The target is a TrkA family potassium uptake protein from Leptospiraceae.

Target sequence: MNEKKIAVIGLGGFGKELVKCLHEEQHEVMAIDVNKDLIEDIKEDCTNAVCLDATDENVMKAQGLNEFDFVILAVADDFETLIITADILKRIGVKEIIARYQTELHVRILKMLGITHIFNPEEKAAKNMAEMFSHSNMRGSTIITEEFRIAELIVPKNFVGKTLGEVKLKEKYKLLLITIKRSKPNPLAKRKGDQPIEESIGIPSLHTQFRNNDVMVVFGAHDDVEKFLTTF

Starting binder sequence: NAREEIRKEIEELKEEFKDSEEIQELLEELMKIAEKSDSTQLIRVLLRVIREEVKKLRKEGMNEDEIEEDVKEYLETFIRILSQ

Predicted complex (target, then binder):
Amino acid sequence: MNEKKIAVIGLGGFGKELVKCLHEEQHEVMAIDVNKDLIEDIKEDCTNAVCLDATDENVMKAQGLNEFDFVILAVADDFETLIITADILKRIGVKEIIARYQTELHVRILKMLGITHIFNPEEKAAKNMAEMFSHSNMRGSTIITEEFRIAELIVPKNFVGKTLGEVKLKEKYKLLLITIKRSKPNPLAKRKGDQPIEESIGIPSLHTQFRNNDVMVVFGAHDDVEKFLTTF
Amino acid sequence: NAREEIRKEIEELKEEFKDSEEIQELLEELMKIAEKSDSTQLIRVLLRVIREEVKKLRKEGMNEDEIEEDVKEYLETFIRILSQ
Repeated sequence: MNEKKIAVIGLGGFGKELVKCLHEEQHEVMAIDVNKDLIEDIKEDCTNAVCLDATDENVMKAQGLNEFDFVILAVADDFETLIITADILKRIGVKEIIARYQTELHVRILKMLGITHIFNPEEKAAKNMAEMFSHSNMRGSTIITEEFRIAELIVPKNFVGKTLGEVKLKEKYKLLLITIKRSKPNPLAKRKGDQPIEESIGIPSLHTQFRNNDVMVVFGAHDDVEKFLTTF
Repeated sequence: NAREEIRKEIEELKEEFKDSEEIQELLEELMKIAEKSDSTQLIRVLLRVIREEVKKLRKEGMNEDEIEEDVKEYLETFIRILSQ
């Protein structure tokens, strides 16, 4: 396990969850926010929680942030704070800055400051959710390249009871079956409506049989995935 | 003070780009905004961004017409930001 020394600046919803996740992964995490209540709330979920104004250069210099592996700037609701803090981090000589953005304007200014490792968690989450509504038979996808992706596709009814060899997924549809996600009873389920556990069947063979409610994990070209989704 | 330093930095940019009427107009608009704005720390960051970018582009050998076009884009962006 590669432990890192990470600072997170801004403890809004995203920042707070990020601190918790990093701490669970055994990283050394410093949480920074100006709001005393947010700092008090996070104290048990990080290595060090510091209440300070990240736009105060003298206070920020005293934190030793240039020794950190990453400093994550999770403040995106306040443009002025984001830009001032990003500038301070660059001038301190922070080795790796990762900055959250919300708008194209944020992107432009952060790039002008020389910060290229930027992310928008809202945009990514919204795009993923919107794809769920594009096709009722697709549960998700991961883009591998401009041309290829991995997609999770609900098994078509006419595949149920057939084997991979009978369906000829690669030959007819140009899709490679990576695995099948298959539902089984959740041993922790206590009431009606609790979610079953999905598990991979491992590496499929030509004898692997499709079952109702299987989710096919396939690799293929974007166009081939789309053609499959619209055919079934 | 911070406003006085901002004025000085804008005047230095006006002298540096004196041959561009578009940049002069944009710098005059930025000066007017800066006189009224409480965001002096942000404005100083933005002005430093311009100065460092110009210095970098000249070191890389970019011609002055291209540098002026980039400066115009930066100034238009800053005015939009500060006018929100």

All structures and binding effects described here are computed predictions, not laboratory measurements.

## Candidate 1: positions 46, 48 and 74

The starting binder takes asparagine in place of Leu46, histidine in place of Arg48 and leucine in place of Tyr74. The original residues respectively touch target Ile109, form a salt bridge with Asp87 and rest against Met112. Once these mutations are introduced, the predicted interaction weakens sharply. No reliable pose emerges, so the cause is unclear.

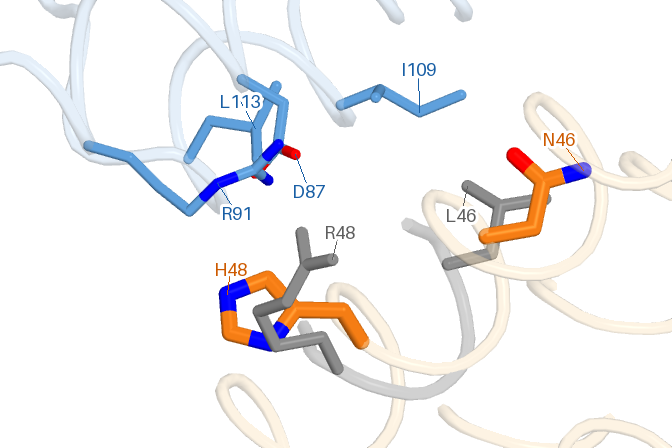
Histidine in place of Arg48 and asparagine in place of Leu46 (old side chains gray, new orange), with target Asp87, Arg91 and Ile109 in blue. Only one of the repeated predictions is pictured each time, with dashes for its possible hydrogen bonds; the text counts only contacts that most of the models share.

## Candidate 2: positions 48, 49 and 81

Glutamine goes in place of both Arg48 and Val49, and threonine in place of Ile81. Arg48 pairs with target Asp87, Val49 touches Met112 and Leu113, and Ile81 meets Phe79, Leu105 and Ile109. In the prediction, this variant seems to bind less strongly than the current lead, still the starting design. The salt bridge disappears, and the new side chains reach only target Leu113 and Phe79. Polar groups probably suit this hydrophobic patch poorly.

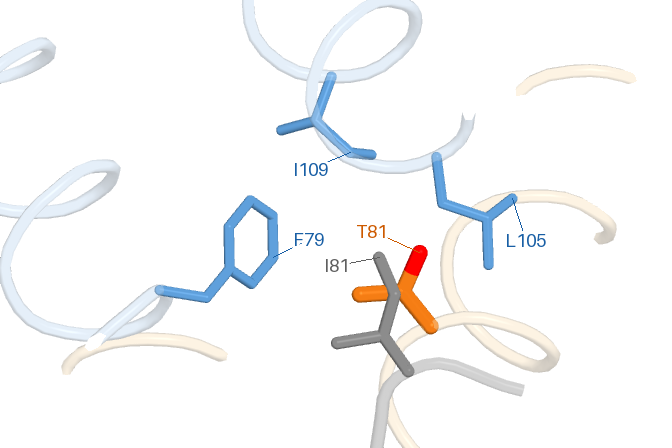
Threonine in place of Ile81, with target Phe79, Leu105 and Ile109.

## Candidate 3: positions 39, 45 and 48

This candidate has alanine in place of Ser39, asparagine in place of Val45 and glutamate in place of Arg48. The serine hydrogen-bonds to target Glu80, while the valine and arginine contact Asp87. Given these mutations, predicted binding drops steeply. The binder cannot be placed reliably, though repulsion between its Glu48 and target Asp87 may contribute.

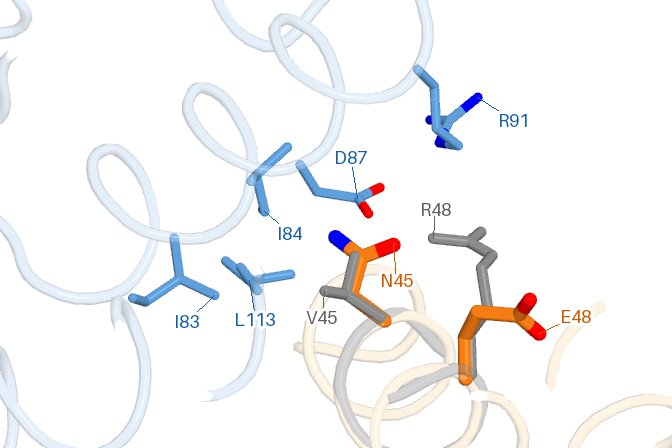
Asparagine in place of Val45 and glutamate in place of Arg48, overlaid on the earlier pose, with target Ile84, Asp87 and Arg91.

## Candidate 4: positions 39, 41 and 42

Glutamate goes in place of Ser39, lysine in place of Gln41 and methionine in place of Leu42. Ser39 and Gln41 hydrogen-bond to target Glu80 and the Thr55 backbone respectively, and Leu42 touches Phe79, Glu80 and Ile83. The variant's computed binding underperforms the current lead. Both hydrogen bonds vanish, binder Glu39 faces a like charge, and the methionine touches only target Glu80. Any of these could be responsible.

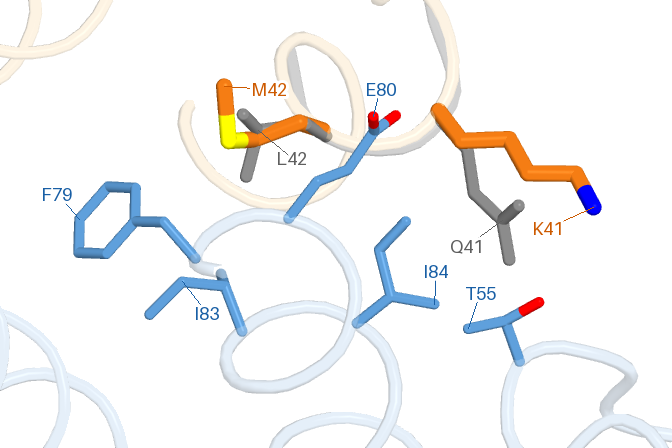
Methionine in place of Leu42 and lysine in place of Gln41, with target Thr55, Phe79, Glu80 and Ile83.

## Candidate 5: positions 42, 49 and 50

Binder helix 3 takes phenylalanine in place of Leu42, leucine in place of Val49 and alanine in place of Ile50. Leu42 sits against target Phe79, Glu80 and Ile83, and Val49 against Met112 and Leu113, while Ile50 has no consistent partner. According to the prediction, the binder becomes better at holding the target, making this the current lead. The phenylalanine additionally reaches target Ile84, and the other positions gain no partners. Larger hydrophobic side chains may fill the interface better, but no mutation is tested alone.

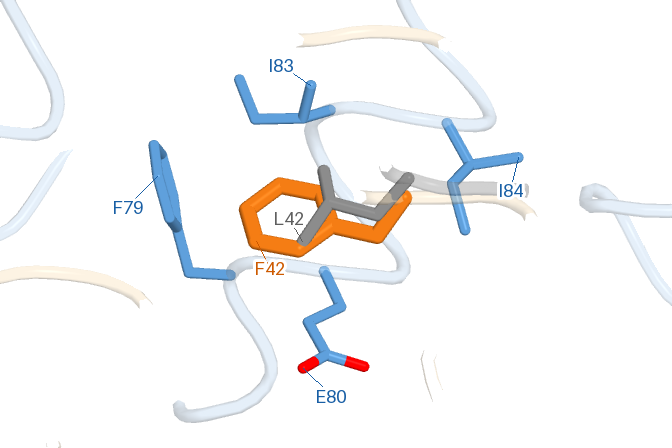
Phenylalanine in place of Leu42, with target Phe79, Glu80, Ile83 and Ile84.

## Candidate 6: position 42

Tryptophan goes in place of Phe42, which touches target Phe79, Glu80, Ile83 and Ile84. The mutant's predicted binding is greatly diminished. Tryptophan loses target Ile83, although binder Val45 now reaches it. The double ring is probably too bulky to settle where phenylalanine does.

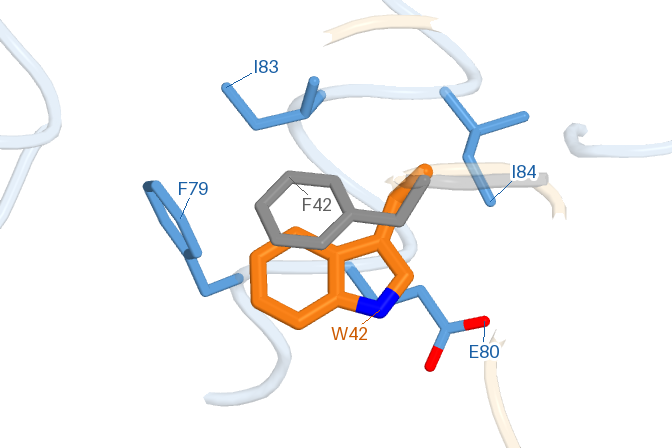
Tryptophan in place of Phe42, with target Phe79, Glu80, Ile83 and Ile84.

## Candidate 7: positions 48, 78 and 80

The mutations are tyrosine in place of Arg48, arginine in place of Phe78 and glutamine in place of Arg80. The outgoing residues respectively pair with target Asp87, graze Ile109 and touch Leu105. Once they are replaced, the modelled interaction weakens greatly. There is no dependable pose to inspect, but losing a salt bridge and bringing charge to a hydrophobic surface are plausible costs.

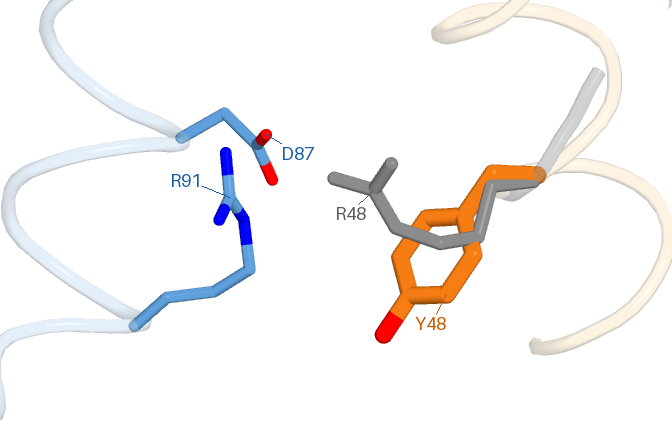
Tyrosine in place of Arg48, overlaid on the earlier pose, with target Asp87 and Arg91.

## Candidate 8: positions 39, 48 and 74

Arginine goes in place of Ser39, phenylalanine in place of Arg48 and lysine in place of Tyr74, at positions contacting target Glu80, Asp87 and Met112 respectively. As modelled, the variant seems to bind far less strongly than the current lead. It gains a salt bridge to target Glu80 but loses the one to Asp87, and binder Leu46 and Arg80 lose their packing. The lysine still touches target Met112, but its charge may disturb Arg108, which separates from binder Glu73.

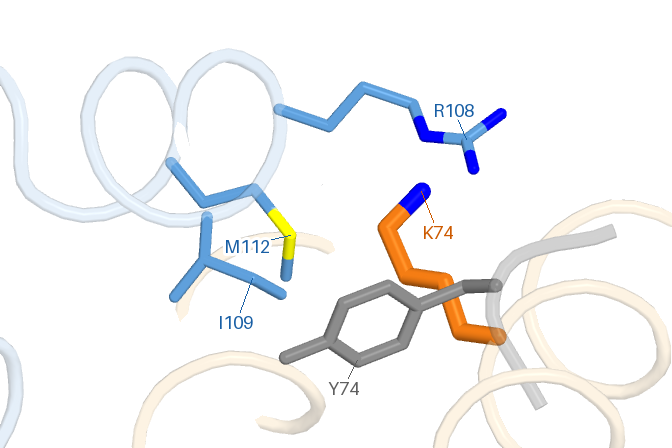
Lysine in place of Tyr74, with target Arg108, Ile109 and Met112.

## Candidate 9: position 77

Binder helix 4 takes valine in place of Thr77, which hydrogen-bonds to target Arg108. Given this mutation, predicted binding rises greatly, and the candidate becomes the current lead. Valine nestles against target Leu105, Arg108 and Ile109, while binder Glu53 gains a salt bridge to Arg108. Exchanging a hydroxyl for a methyl preserves shape and likely suits these hydrophobic neighbours better.

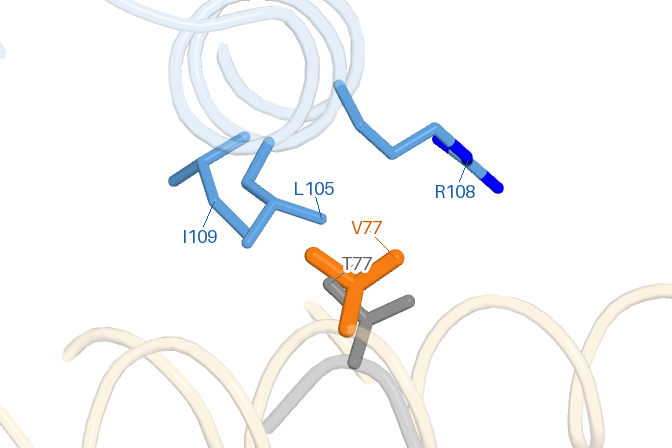
Valine in place of Thr77, with target Leu105, Arg108 and Ile109.

## Candidate 10: position 74

Aspartate goes in place of Tyr74, which rests on target Met112. The variant's predicted binding parallels that of the current lead, which is retained. Aspartate keeps that contact and pairs with target Arg108, but the arginine loses its salt bridge to binder Glu53 and its packing against Glu73. The gains and losses may cancel.

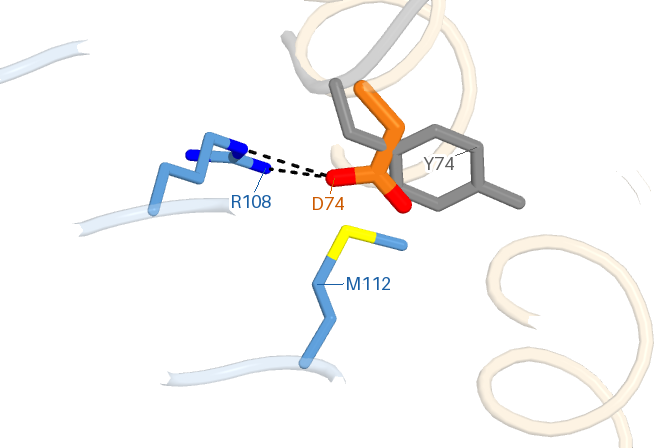
Aspartate in place of Tyr74, with target Arg108 and Met112.

## Candidate 11: positions 39, 73 and 81

This candidate has arginine in place of Ser39, leucine in place of Glu73 and valine in place of Ile81. The originals respectively engage target Glu80, Arg108 and the patch around Phe79. According to the prediction, the binder becomes much worse at holding the target. The new arginine pairs with Glu80 and the valine keeps isoleucine's partners, but target Arg108 loses its salt bridges to binder positions 53, 70 and 73. That loss is the likeliest cause.

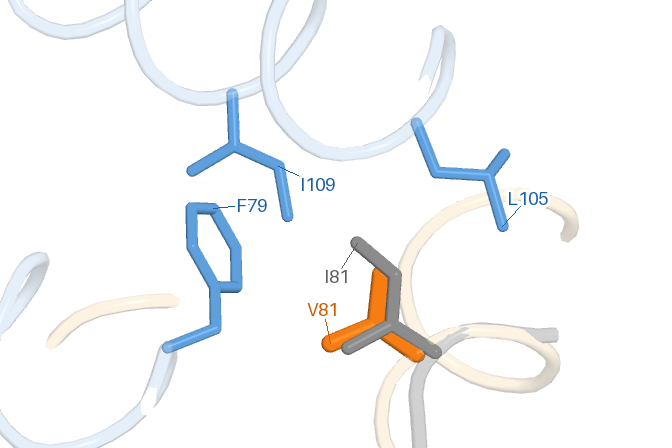
Valine in place of Ile81, with target Phe79, Leu105 and Ile109.

## Candidate 12: position 73

The only mutation is leucine in place of Glu73, a salt-bridge partner of target Arg108. The mutant's computed binding is severely diminished. Leucine finds no lasting contact, and binder Glu53 and Asp70 again part from Arg108. Glu73 appears to hold this charged network together, and its removal could alone explain the previous result.

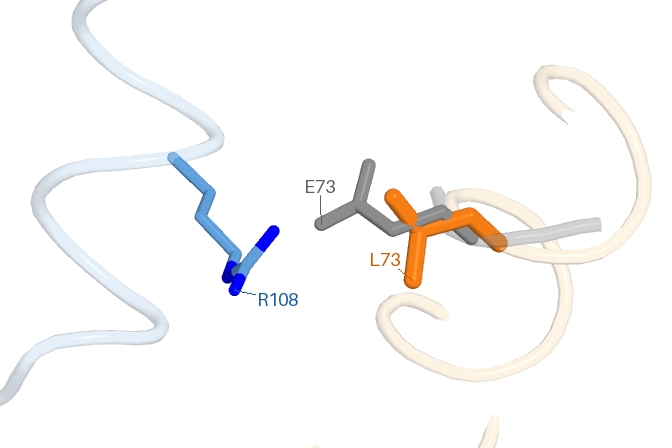
Leucine in place of Glu73, with target Arg108.

## Candidate 13: positions 41, 45 and 74

Arginine goes in place of Gln41, isoleucine in place of Val45 and aspartate in place of Tyr74. The glutamine contacts target Thr55 and Ile84, the valine Asp87 and the tyrosine Met112. Once the mutations are introduced, the predicted interaction strengthens, and all three pass into the current lead.

Binder Arg41 keeps the backbone hydrogen bond to target Thr55 and adds packing there. The isoleucine reaches target Ile84 as binder Phe42 releases it, and the aspartate pairs with target Arg108. Since that aspartate alone changes little, the extra packing at positions 41 and 45 may supply the gain.

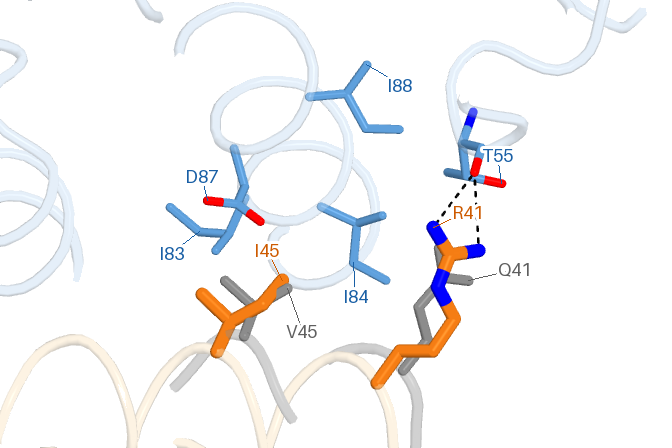
Arginine in place of Gln41 and isoleucine in place of Val45, with target Thr55, Ile84 and Asp87.

## Candidate 14: position 53

Lysine goes in place of Glu53, which now touches target Met112. In the prediction, the variant seems to bind about as strongly as the current lead, and it is not kept. Lysine preserves the contact while lying near positively charged target Arg108. The reversal is probably tolerated because the glutamate has already lost its salt bridge.

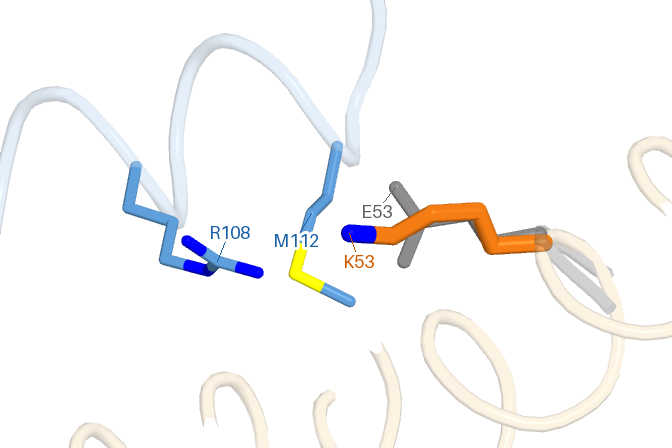
Lysine in place of Glu53, with target Arg108 and Met112.

## Candidate 15: position 50

Glutamine goes in place of Ala50, which only brushes target Met112. Predicted binding stays level, and alanine remains. Glutamine's contact is equally marginal, suggesting a peripheral position. A backbone hydrogen bond between binder Asp70 and target Arg108 disappears without evident cost.

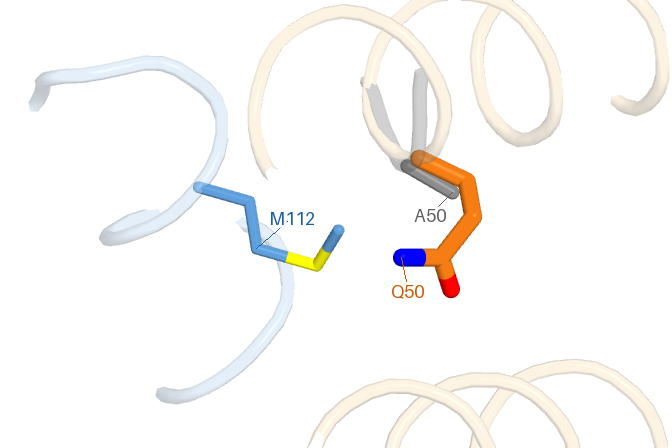
Glutamine in place of Ala50, with target Met112.

## Candidate 16: position 49

Isoleucine goes in place of Leu49, which lies against target Met112 and Leu113. The variant's modelled binding parallels that of the current lead, so leucine stays. Both contacts persist, and binder Ile45 also reaches target Ile83. This site apparently accepts either branching pattern.

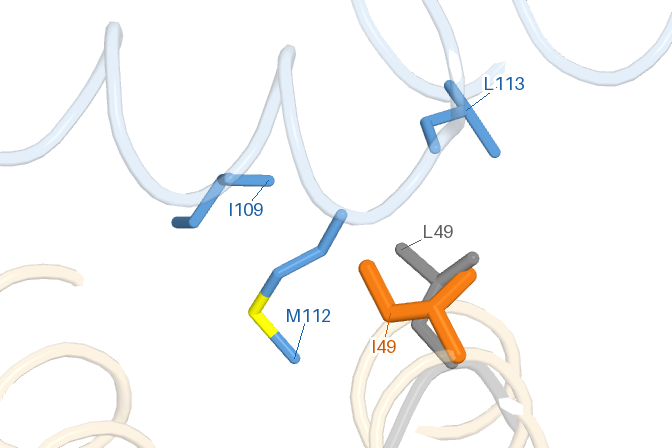
Isoleucine in place of Leu49, with target Ile109, Met112 and Leu113.

## What the predictions favor

Candidate 13 is the best design overall, with a confidently modelled interface and far better predicted binding than the start. It carries Arg41, Phe42, Ile45, Leu49, Ala50, Asp74 and Val77.

Final binder sequence: NAREEIRKEIEELKEEFKDSEEIQELLEELMKIAEKSDSTRFIRILLRLAREEVKKLRKEGMNEDEIEEDVKEDLEVFIRILSQ

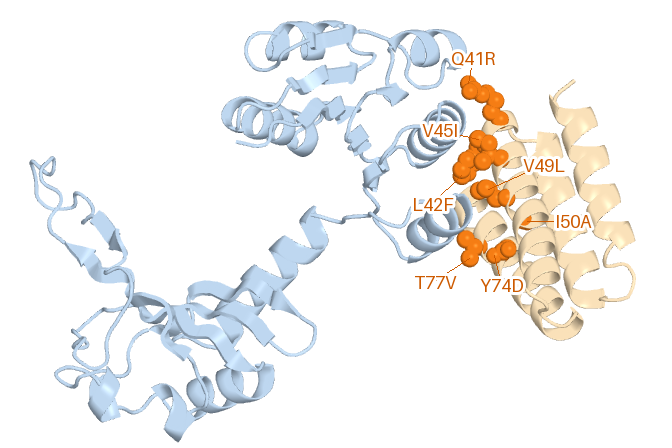
The final complex, with the target pale blue, the binder pale orange and side chains that differ from the start as orange spheres.

The predictions favor a hydrophobic face across binder helices 3 and 4. Phenylalanine at 42 and isoleucine at 45 cover target Phe79, Ile83 and Ile84, while nonpolar residues at 46, 49, 77, 78 and 81 cover target Leu105, Ile109, Met112 and Leu113. Valine at 77 gives the clearest individual gain.

Around that face, they favor acidic residues at binder positions 70, 73 and 74 facing target Arg108, above all glutamate at 73, with tyrosine also accepted at 74. Binder Ser39 and Arg41 supply hydrogen bonds to target Glu80 and Thr55, and binder Arg48 pairs with Asp87. Every candidate replacing Ser39 or Arg48 fares worse, though always alongside other mutations. Positions 50 and 53 appear more permissive.

The clearest choices to avoid are tryptophan at 42 and leucine at 73. Combined mutations also suggest keeping polar side chains off the hydrophobic face.